# Mutating an antibody Fv against a tellurite resistance-like protein

The target was a tellurite resistance-like domain-containing protein from Alphaproteobacteria.

Target sequence: MTTDLPDGIKPYKRTATFSEDTVPAGLLAEHSTKDGVWGLIRIEEGKLRYVVTDPRRASTEVLLTPECEPGVVEPTILHRVEPVGAVRFHVQFLRVADATPFADKDEGGAHDQR

Starting Fv, with heavy and light chains each numbered sequentially: VH: QLQLQESGPGLVKPSETLTLTCTVSGGSVSDERFSWVWIRQPPGKGLEWIGHIINEELVFYNPSLKSRVTVSVDTSKNQFSLKLNSVAATDTALYYCARSSPKLGPFAFDIWGQGTLVTVSS VL: QSALTQPASVSGSPGQSITISCTGTSSDIGRYNFVSWYQQHPGKAPELMIYKVSKRPSGVSDRFSGSKSGNTASLTISGLQAEDEADYYCSSFASSNNYVFGGGTKLTVL

Structure prediction before any mutation:
Amino acid sequence: MTTDLPDGIKPYKRTATFSEDTVPAGLLAEHSTKDGVWGLIRIEEGKLRYVVTDPRRASTEVLLTPECEPGVVEPTILHRVEPVGAVRFHVQFLRVADATPFADKDEGGAHDQR
Amino acid sequence: QLQLQESGPGLVKPSETLTLTCTVSGGSVSDERFSWVWIRQPPGKGLEWIGHIINEELVFYNPSLKSRVTVSVDTSKNQFSLKLNSVAATDTALYYCARSSPKLGPFAFDIWGQGTLVTVSS
Amino acid sequence: QSALTQPASVSGSPGQSITISCTGTSSDIGRYNFVSWYQQHPGKAPELMIYKVSKRPSGVSDRFSGSKSGNTASLTISGLQAEDEADYYCSSFASSNNYVFGGGTKLTVL
């Protein structure tokens, strides 16, 4: 299993800060990012369980904290998160620097994988 | 006062793509605290969640529709949209757009549009 | 398919209390506290009455209360009034990446 970011990808978007009370339902369920889109799960306060569930990867479960390295989300890899009590976190999205990567794609969503 | 209004065709032929748009007034579709939601109700039947979007990277779909559905936002028009490919008679329904409020958590849809009826027929 | 089971109908007289059940599984209602209830009058959009099992949004009467036990959530309406006559839907998060709704319950006020 690799969690290393490839060379040449750059951040381009960040979510609002979520809490255990405001985390979107889709993040609590099994989902993925679009092809070519990496994510970094950054914990601001508290603890967040990050679970990789994709059959193409070893099943893993990591407890993320502000002191840990960010959780690395590989493109298309199925995963979910679980708050462990009170938490504040956000997701940073990264891709190869491109002027309009979403203009040419069906924008079915970050987890629109089979 | 936040309001949602669905727009789109009332009639779509089988196998074509249904496109609906929801216009957001009194608020911003780009406010990422909220989820912008599509739900449908076949005539005389119950409610079915279709999908929701926070932003272009956080879009989530009902697994039963996932292969045919796309939800997107247009921040310049303050709208979000539904595309449903390859429609059949079973896609005939009243289609609602809705919002999930951050105060109420991820599964409460507190603001709804009035609904728009879409009939799939030759 | 409806993952959540509700009675097709319930009835009560003005002033009485009634309860509408919503039964799911250990993968939805039994696992998560993300149950909501909606009221829908004929020809109208649904209105949120209860969220997070038991909480009321601002403006919803305290005659409406929610609870759950095991795999079953319940909506209780006390002091039943004529305007409570409507369809009621429960919903929940399910672990298989779904929002699911119940099939709906028609409440008749006699």

Nothing here was measured in a lab; all structures and binding effects were predicted by computation.

## 1. Heavy L58I and Y61H

Heavy L58, in CDR-H2, rested against target F18 and F93, while heavy Y61 had no consistent contact. Mutating both was expected to hurt binding badly, so the starting Fv remained the current lead.

No reliable binding arrangement emerged. Isoleucine branches closer to the backbone than leucine and may have fitted the aromatic rings poorly, though either mutation could have been responsible.

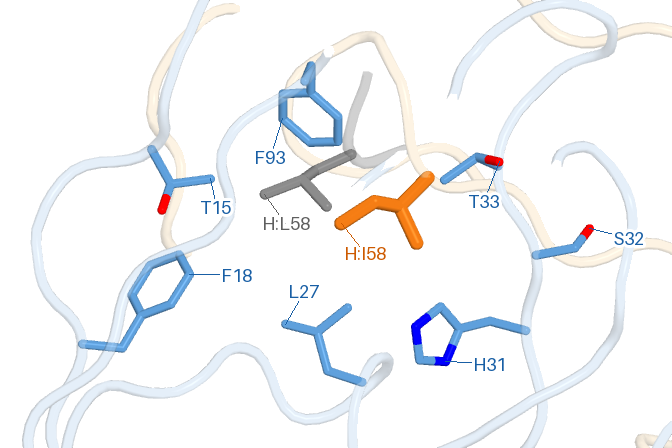
Heavy L58I near target F18, L27 and F93, with the old side chain gray, the new one orange and target residues blue. In every panel, a dashed line is a polar contact in that particular model; the text counts only contacts that most of the models share.

## 2. Heavy F60L and light F93I

Heavy F60 lay against target G26, L27 and H31, and light F93 against target L28 and A29. This candidate was expected to bind far worse.

The antibody could not be placed with confidence. Both mutations traded a broad ring for a smaller aliphatic group, perhaps leaving too little surface to cover the target's short helix.

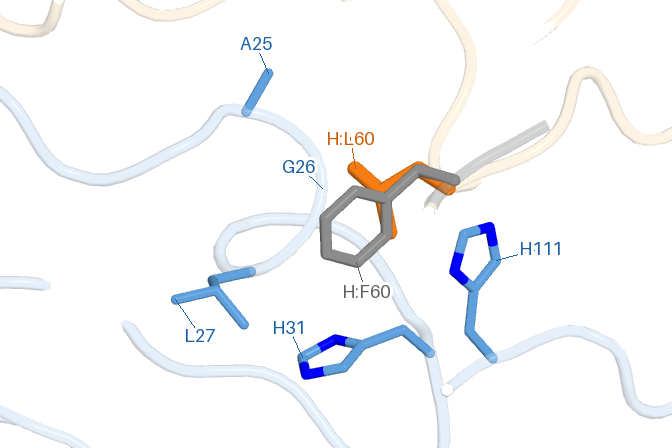
Heavy F60L, overlaid on the current lead's pose, beside target G26, L27 and H31.

## 3. Heavy E57G and V59T

Heavy E57 hydrogen-bonded to target Y12 and leaned against both Y12 and target F93; heavy V59 had no regular partner. The prediction was that the pair would hurt severely.

The new contacts were uncertain. Glycine removes the side chain and loosens the backbone, either of which might have unsettled CDR-H2.

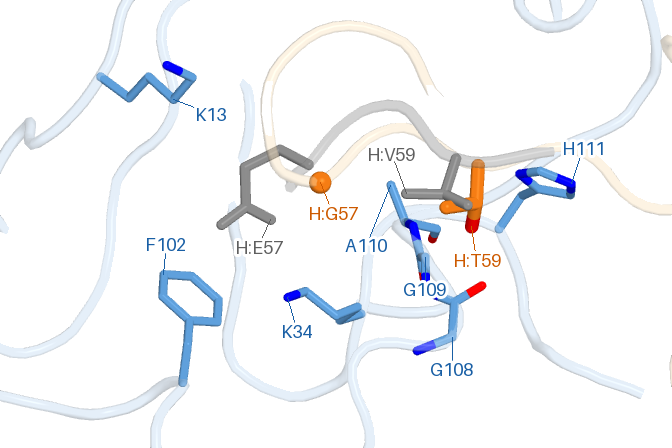
Heavy E57G and V59T, overlaid on the current lead's pose, with target K13, K34 and F102.

## 4. Heavy N55S and L58I

Heavy N55 sat against target K13, and heavy L58 against target F18 and F93. Predicted binding fell sharply when both were replaced.

There was no dependable pose to inspect. Sharing L58I with the first candidate cast suspicion on that mutation, but the shorter serine might also have lost contact with K13.

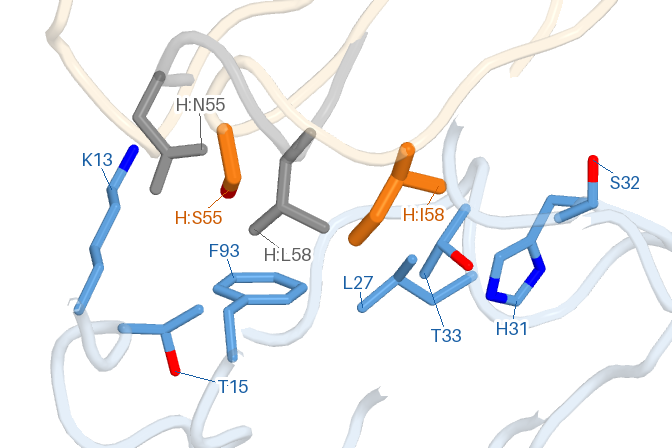
Heavy N55S and L58I near target K13, T15 and F93.

## 5. Heavy E57G

This candidate changed only heavy E57, the partner of target Y12 and F93. The single mutation was expected to hurt greatly.

The complex again lacked a clear arrangement, so E57G was damaging even without V59T. Glutamate probably suited this spot by offering both a hydrogen-bond acceptor and a short carbon chain to lie against the rings.

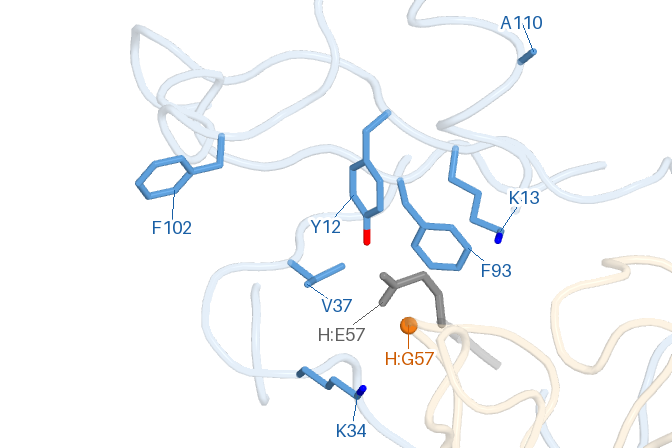
Heavy E57G with target Y12, K13 and F93.

## 6. Heavy V59S and F60H

Heavy V59 made no lasting contact, whereas heavy F60 covered target G26, L27 and H31. A large loss of binding was predicted for the pair.

No trustworthy pose resulted. Histidine keeps a ring but is smaller and more polar, which may have been a poor match for target L27. Serine could also have altered the loop.

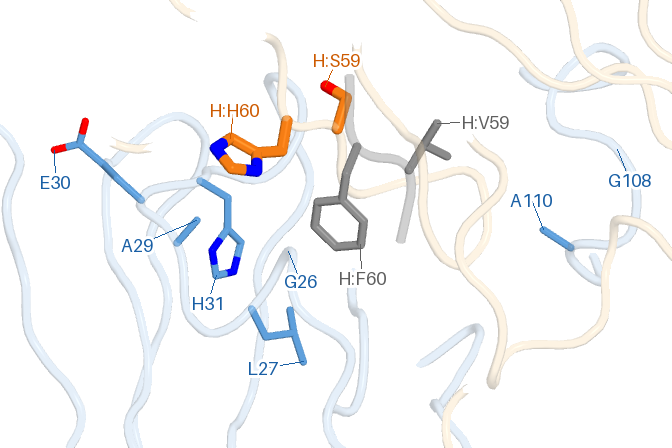
Heavy V59S and F60H near target G26, L27 and H31.

## 7. Light F34M

Light F34, in CDR-L1, pressed against target L28. Methionine here was expected to help, and this candidate became the current lead.

Light M34 only grazed target A25 and L28, and light F93 lost its packing against L28. A flexible side chain may have been easier to accommodate beside the helix, but the contacts did not explain the gain.

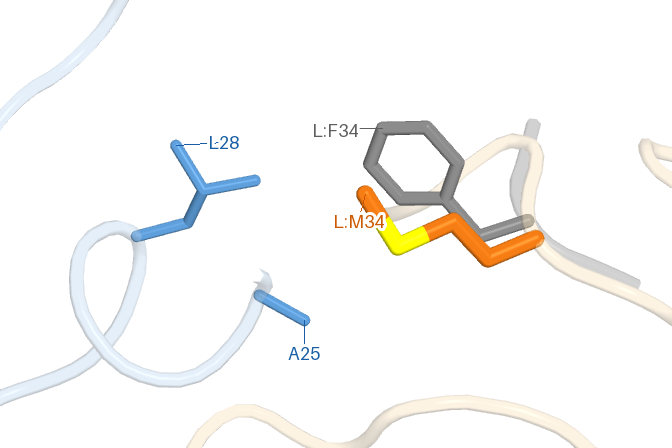
Light F34M beside target A25 and L28.

## 8. Heavy E32M

In the current lead, heavy E32 of CDR-H1 formed a salt bridge with target K13 and a hydrogen bond to the backbone of target A16. Replacing it was expected to hurt considerably.

The antibody's placement became unreliable. Methionine lacks the carboxylate behind both interactions, a likely reason for the loss.

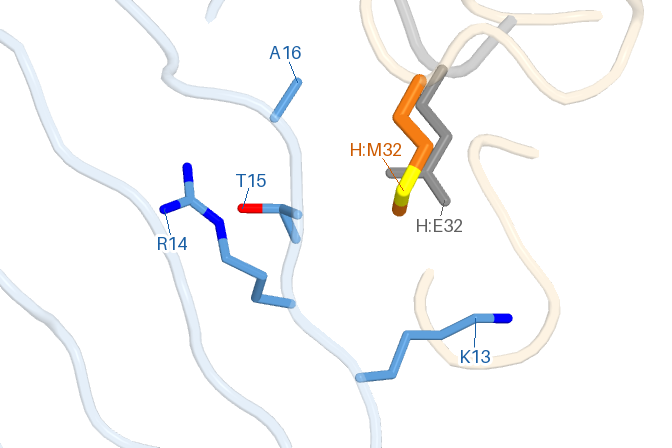
Heavy E32M near target K13, T15 and A16.

## 9. Heavy F60M and light S95R

Heavy F60 now rested on target G26, while light S95 in CDR-L3 brushed target A29 and E30. Modelled binding was far poorer with these mutations.

No new contacts could be assigned confidently. Losing the heavy F60 ring may have mattered again, or arginine may have been too bulky, despite the opposite charge of nearby target E30.

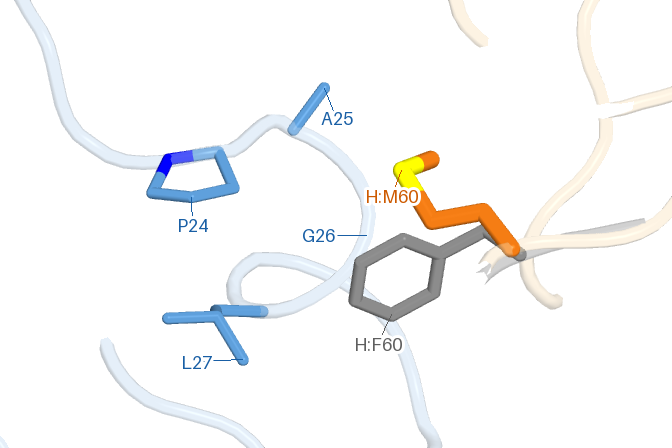
Heavy F60M, overlaid on the current lead's pose, beside target A25, G26 and L27.

## 10. Heavy I54F and F107L

Heavy I54 touched target P24, and heavy F107 in CDR-H3 had no stable partner. Together the mutations were expected to help a great deal, and both joined light F34M in the current lead.

The pose shifted, with heavy F54 against P24 and heavy L107 against target A25, while the salt bridge from heavy E32 to target K13 disappeared. Aromatic rings often stack well on proline, and leucine may have fitted the alanine better, but neither mutation was tested alone.

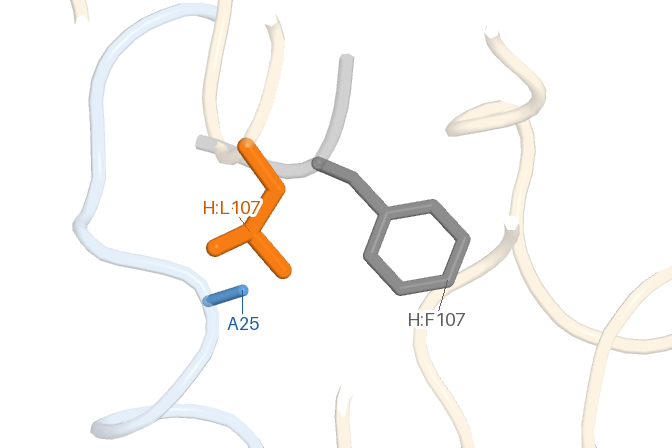
Heavy F107L beside target A25.

## 11. Heavy E32D and L58R

Heavy E32 now only skimmed target T15 and A16, and heavy L58 lay against target L27. This combination was expected to hurt badly.

The candidate had no convincing pose. Putting a charged arginine in a hydrophobic patch was a plausible cause, although shortening the acid could have contributed.

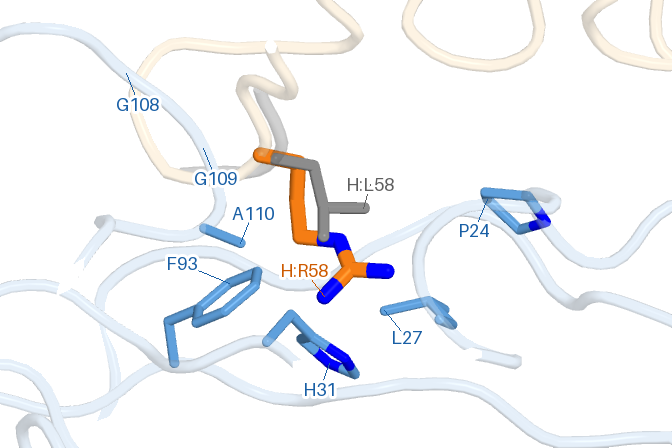
Heavy L58R, overlaid on the current lead's pose, near target L27, H31 and F93.

## 12. Heavy Y61F

Heavy Y61 made only glancing contact with target E107. Removing its hydroxyl was predicted to cost a great deal of binding.

The antibody shifted, leaving heavy F61 without a consistent partner and bringing light Y99 against target A25. The hydroxyl may have helped maintain the binding orientation, but the contacts did not account for so large an effect.

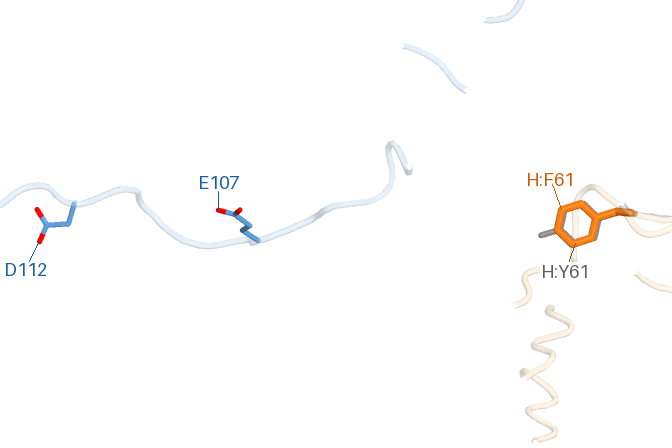
Heavy Y61F with target E107 and D112.

## 13. Heavy R33K and L58I

Heavy R33 had no persistent contact, while heavy L58 touched target L27. The two conservative swaps were expected to hurt severely.

In a shifted pose, heavy K33 remained unengaged and heavy I58 met target L27, H31 and F93. Heavy N55 gained hydrogen bonds to target K13, and heavy E57 bonded backbone to backbone with target K34. However, heavy E56 lost its packing against K13, and light N97 let go of target G26. Those losses may have outweighed the gains. Every candidate with L58I had fared poorly, though always alongside another mutation.

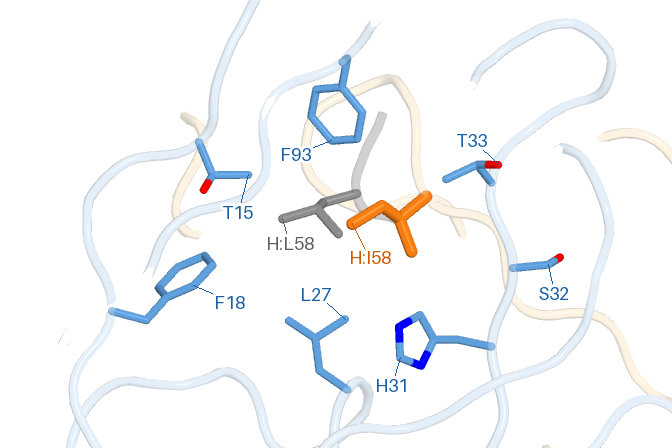
Heavy L58I among target L27, H31 and F93.

## 14. Heavy F54S and light Y32I

Heavy F54 sat on target P24, and light Y32 lightly touched target L28. Much weaker binding was expected from this candidate.

Its position on the target was unresolved. Serine probably could not cover the proline as isoleucine and phenylalanine had, though the light-chain mutation may have shared the blame.

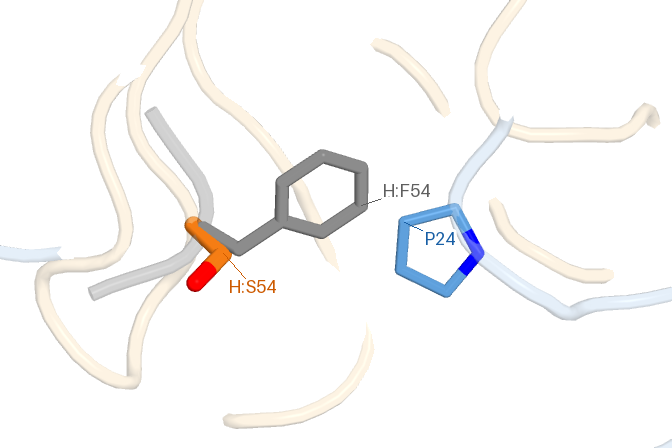
Heavy F54S, overlaid on the current lead's pose, beside target P24.

## 15. Heavy N55D and P102R

Heavy N55 lay against target K13, while heavy P102 in CDR-H3 grazed target D21 and T22. The pair was expected to help, making this candidate the current lead.

The pose moved, and heavy D55 added a salt bridge to its packing against K13. Heavy R102 hydrogen-bonded to the backbone of target T17, heavy E57 picked up packing against K13, and heavy L58 reached target F93. Either new polar interaction could have driven the improvement.

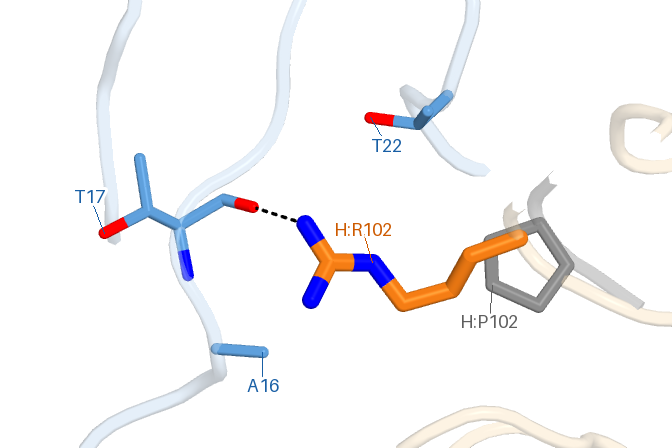
Heavy P102R near target A16, T17 and T22.

## What the predictions favored

Candidate 15 was the best overall, with far better predicted binding than the start and a confidently modelled interface. It carried light F34M and heavy I54F, N55D, P102R and F107L.

Final sequence: VH: QLQLQESGPGLVKPSETLTLTCTVSGGSVSDERFSWVWIRQPPGKGLEWIGHIFDEELVFYNPSLKSRVTVSVDTSKNQFSLKLNSVAATDTALYYCARSSRKLGPLAFDIWGQGTLVTVSS VL: QSALTQPASVSGSPGQSITISCTGTSSDIGRYNMVSWYQQHPGKAPELMIYKVSKRPSGVSDRFSGSKSGNTASLTISGLQAEDEADYYCSSFASSNNYVFGGGTKLTVL

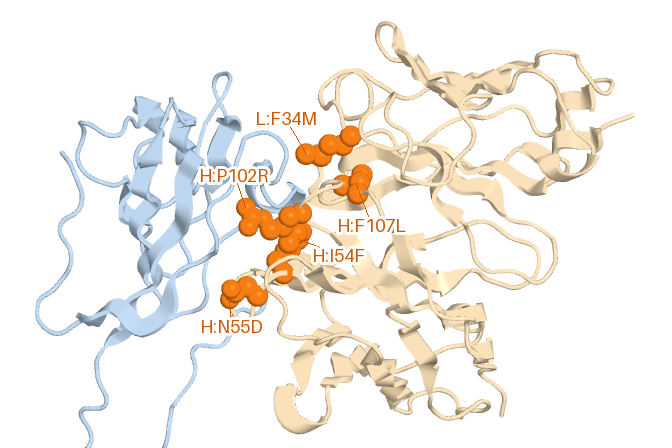
The final complex, with the target pale blue, the binder pale orange and side chains that differ from the start as orange spheres.

CDR-H2 carried much of the interface. The predictions favored an aromatic ring at heavy 54 over target P24 and an acid at heavy 55 beside target K13, although each arrived with a second mutation. They also favored keeping heavy E57 against target Y12 and F93, heavy L58 against target T15, F18 and F93, and heavy F60 over target G26, L27 and H31. Tyrosine was preferred at heavy 61, where it ended up hydrogen-bonded to target Q113.

Around the target's short helix, the favored design placed flexible light M34 and compact heavy P106 on A25, aromatic light F93 across A25, G26, L28 and A29, and polar light N97 at the backbone of G26 and E30. Heavy R102 supplied a long hydrogen-bond donor for the backbone of target T17.

The clearest changes to avoid were heavy E57G, heavy Y61F and, while that position held its salt bridge, heavy E32M. Paired mutations also argued, less directly, against removing the ring at heavy 60, putting isoleucine or arginine at heavy 58, or shrinking heavy 54 to serine.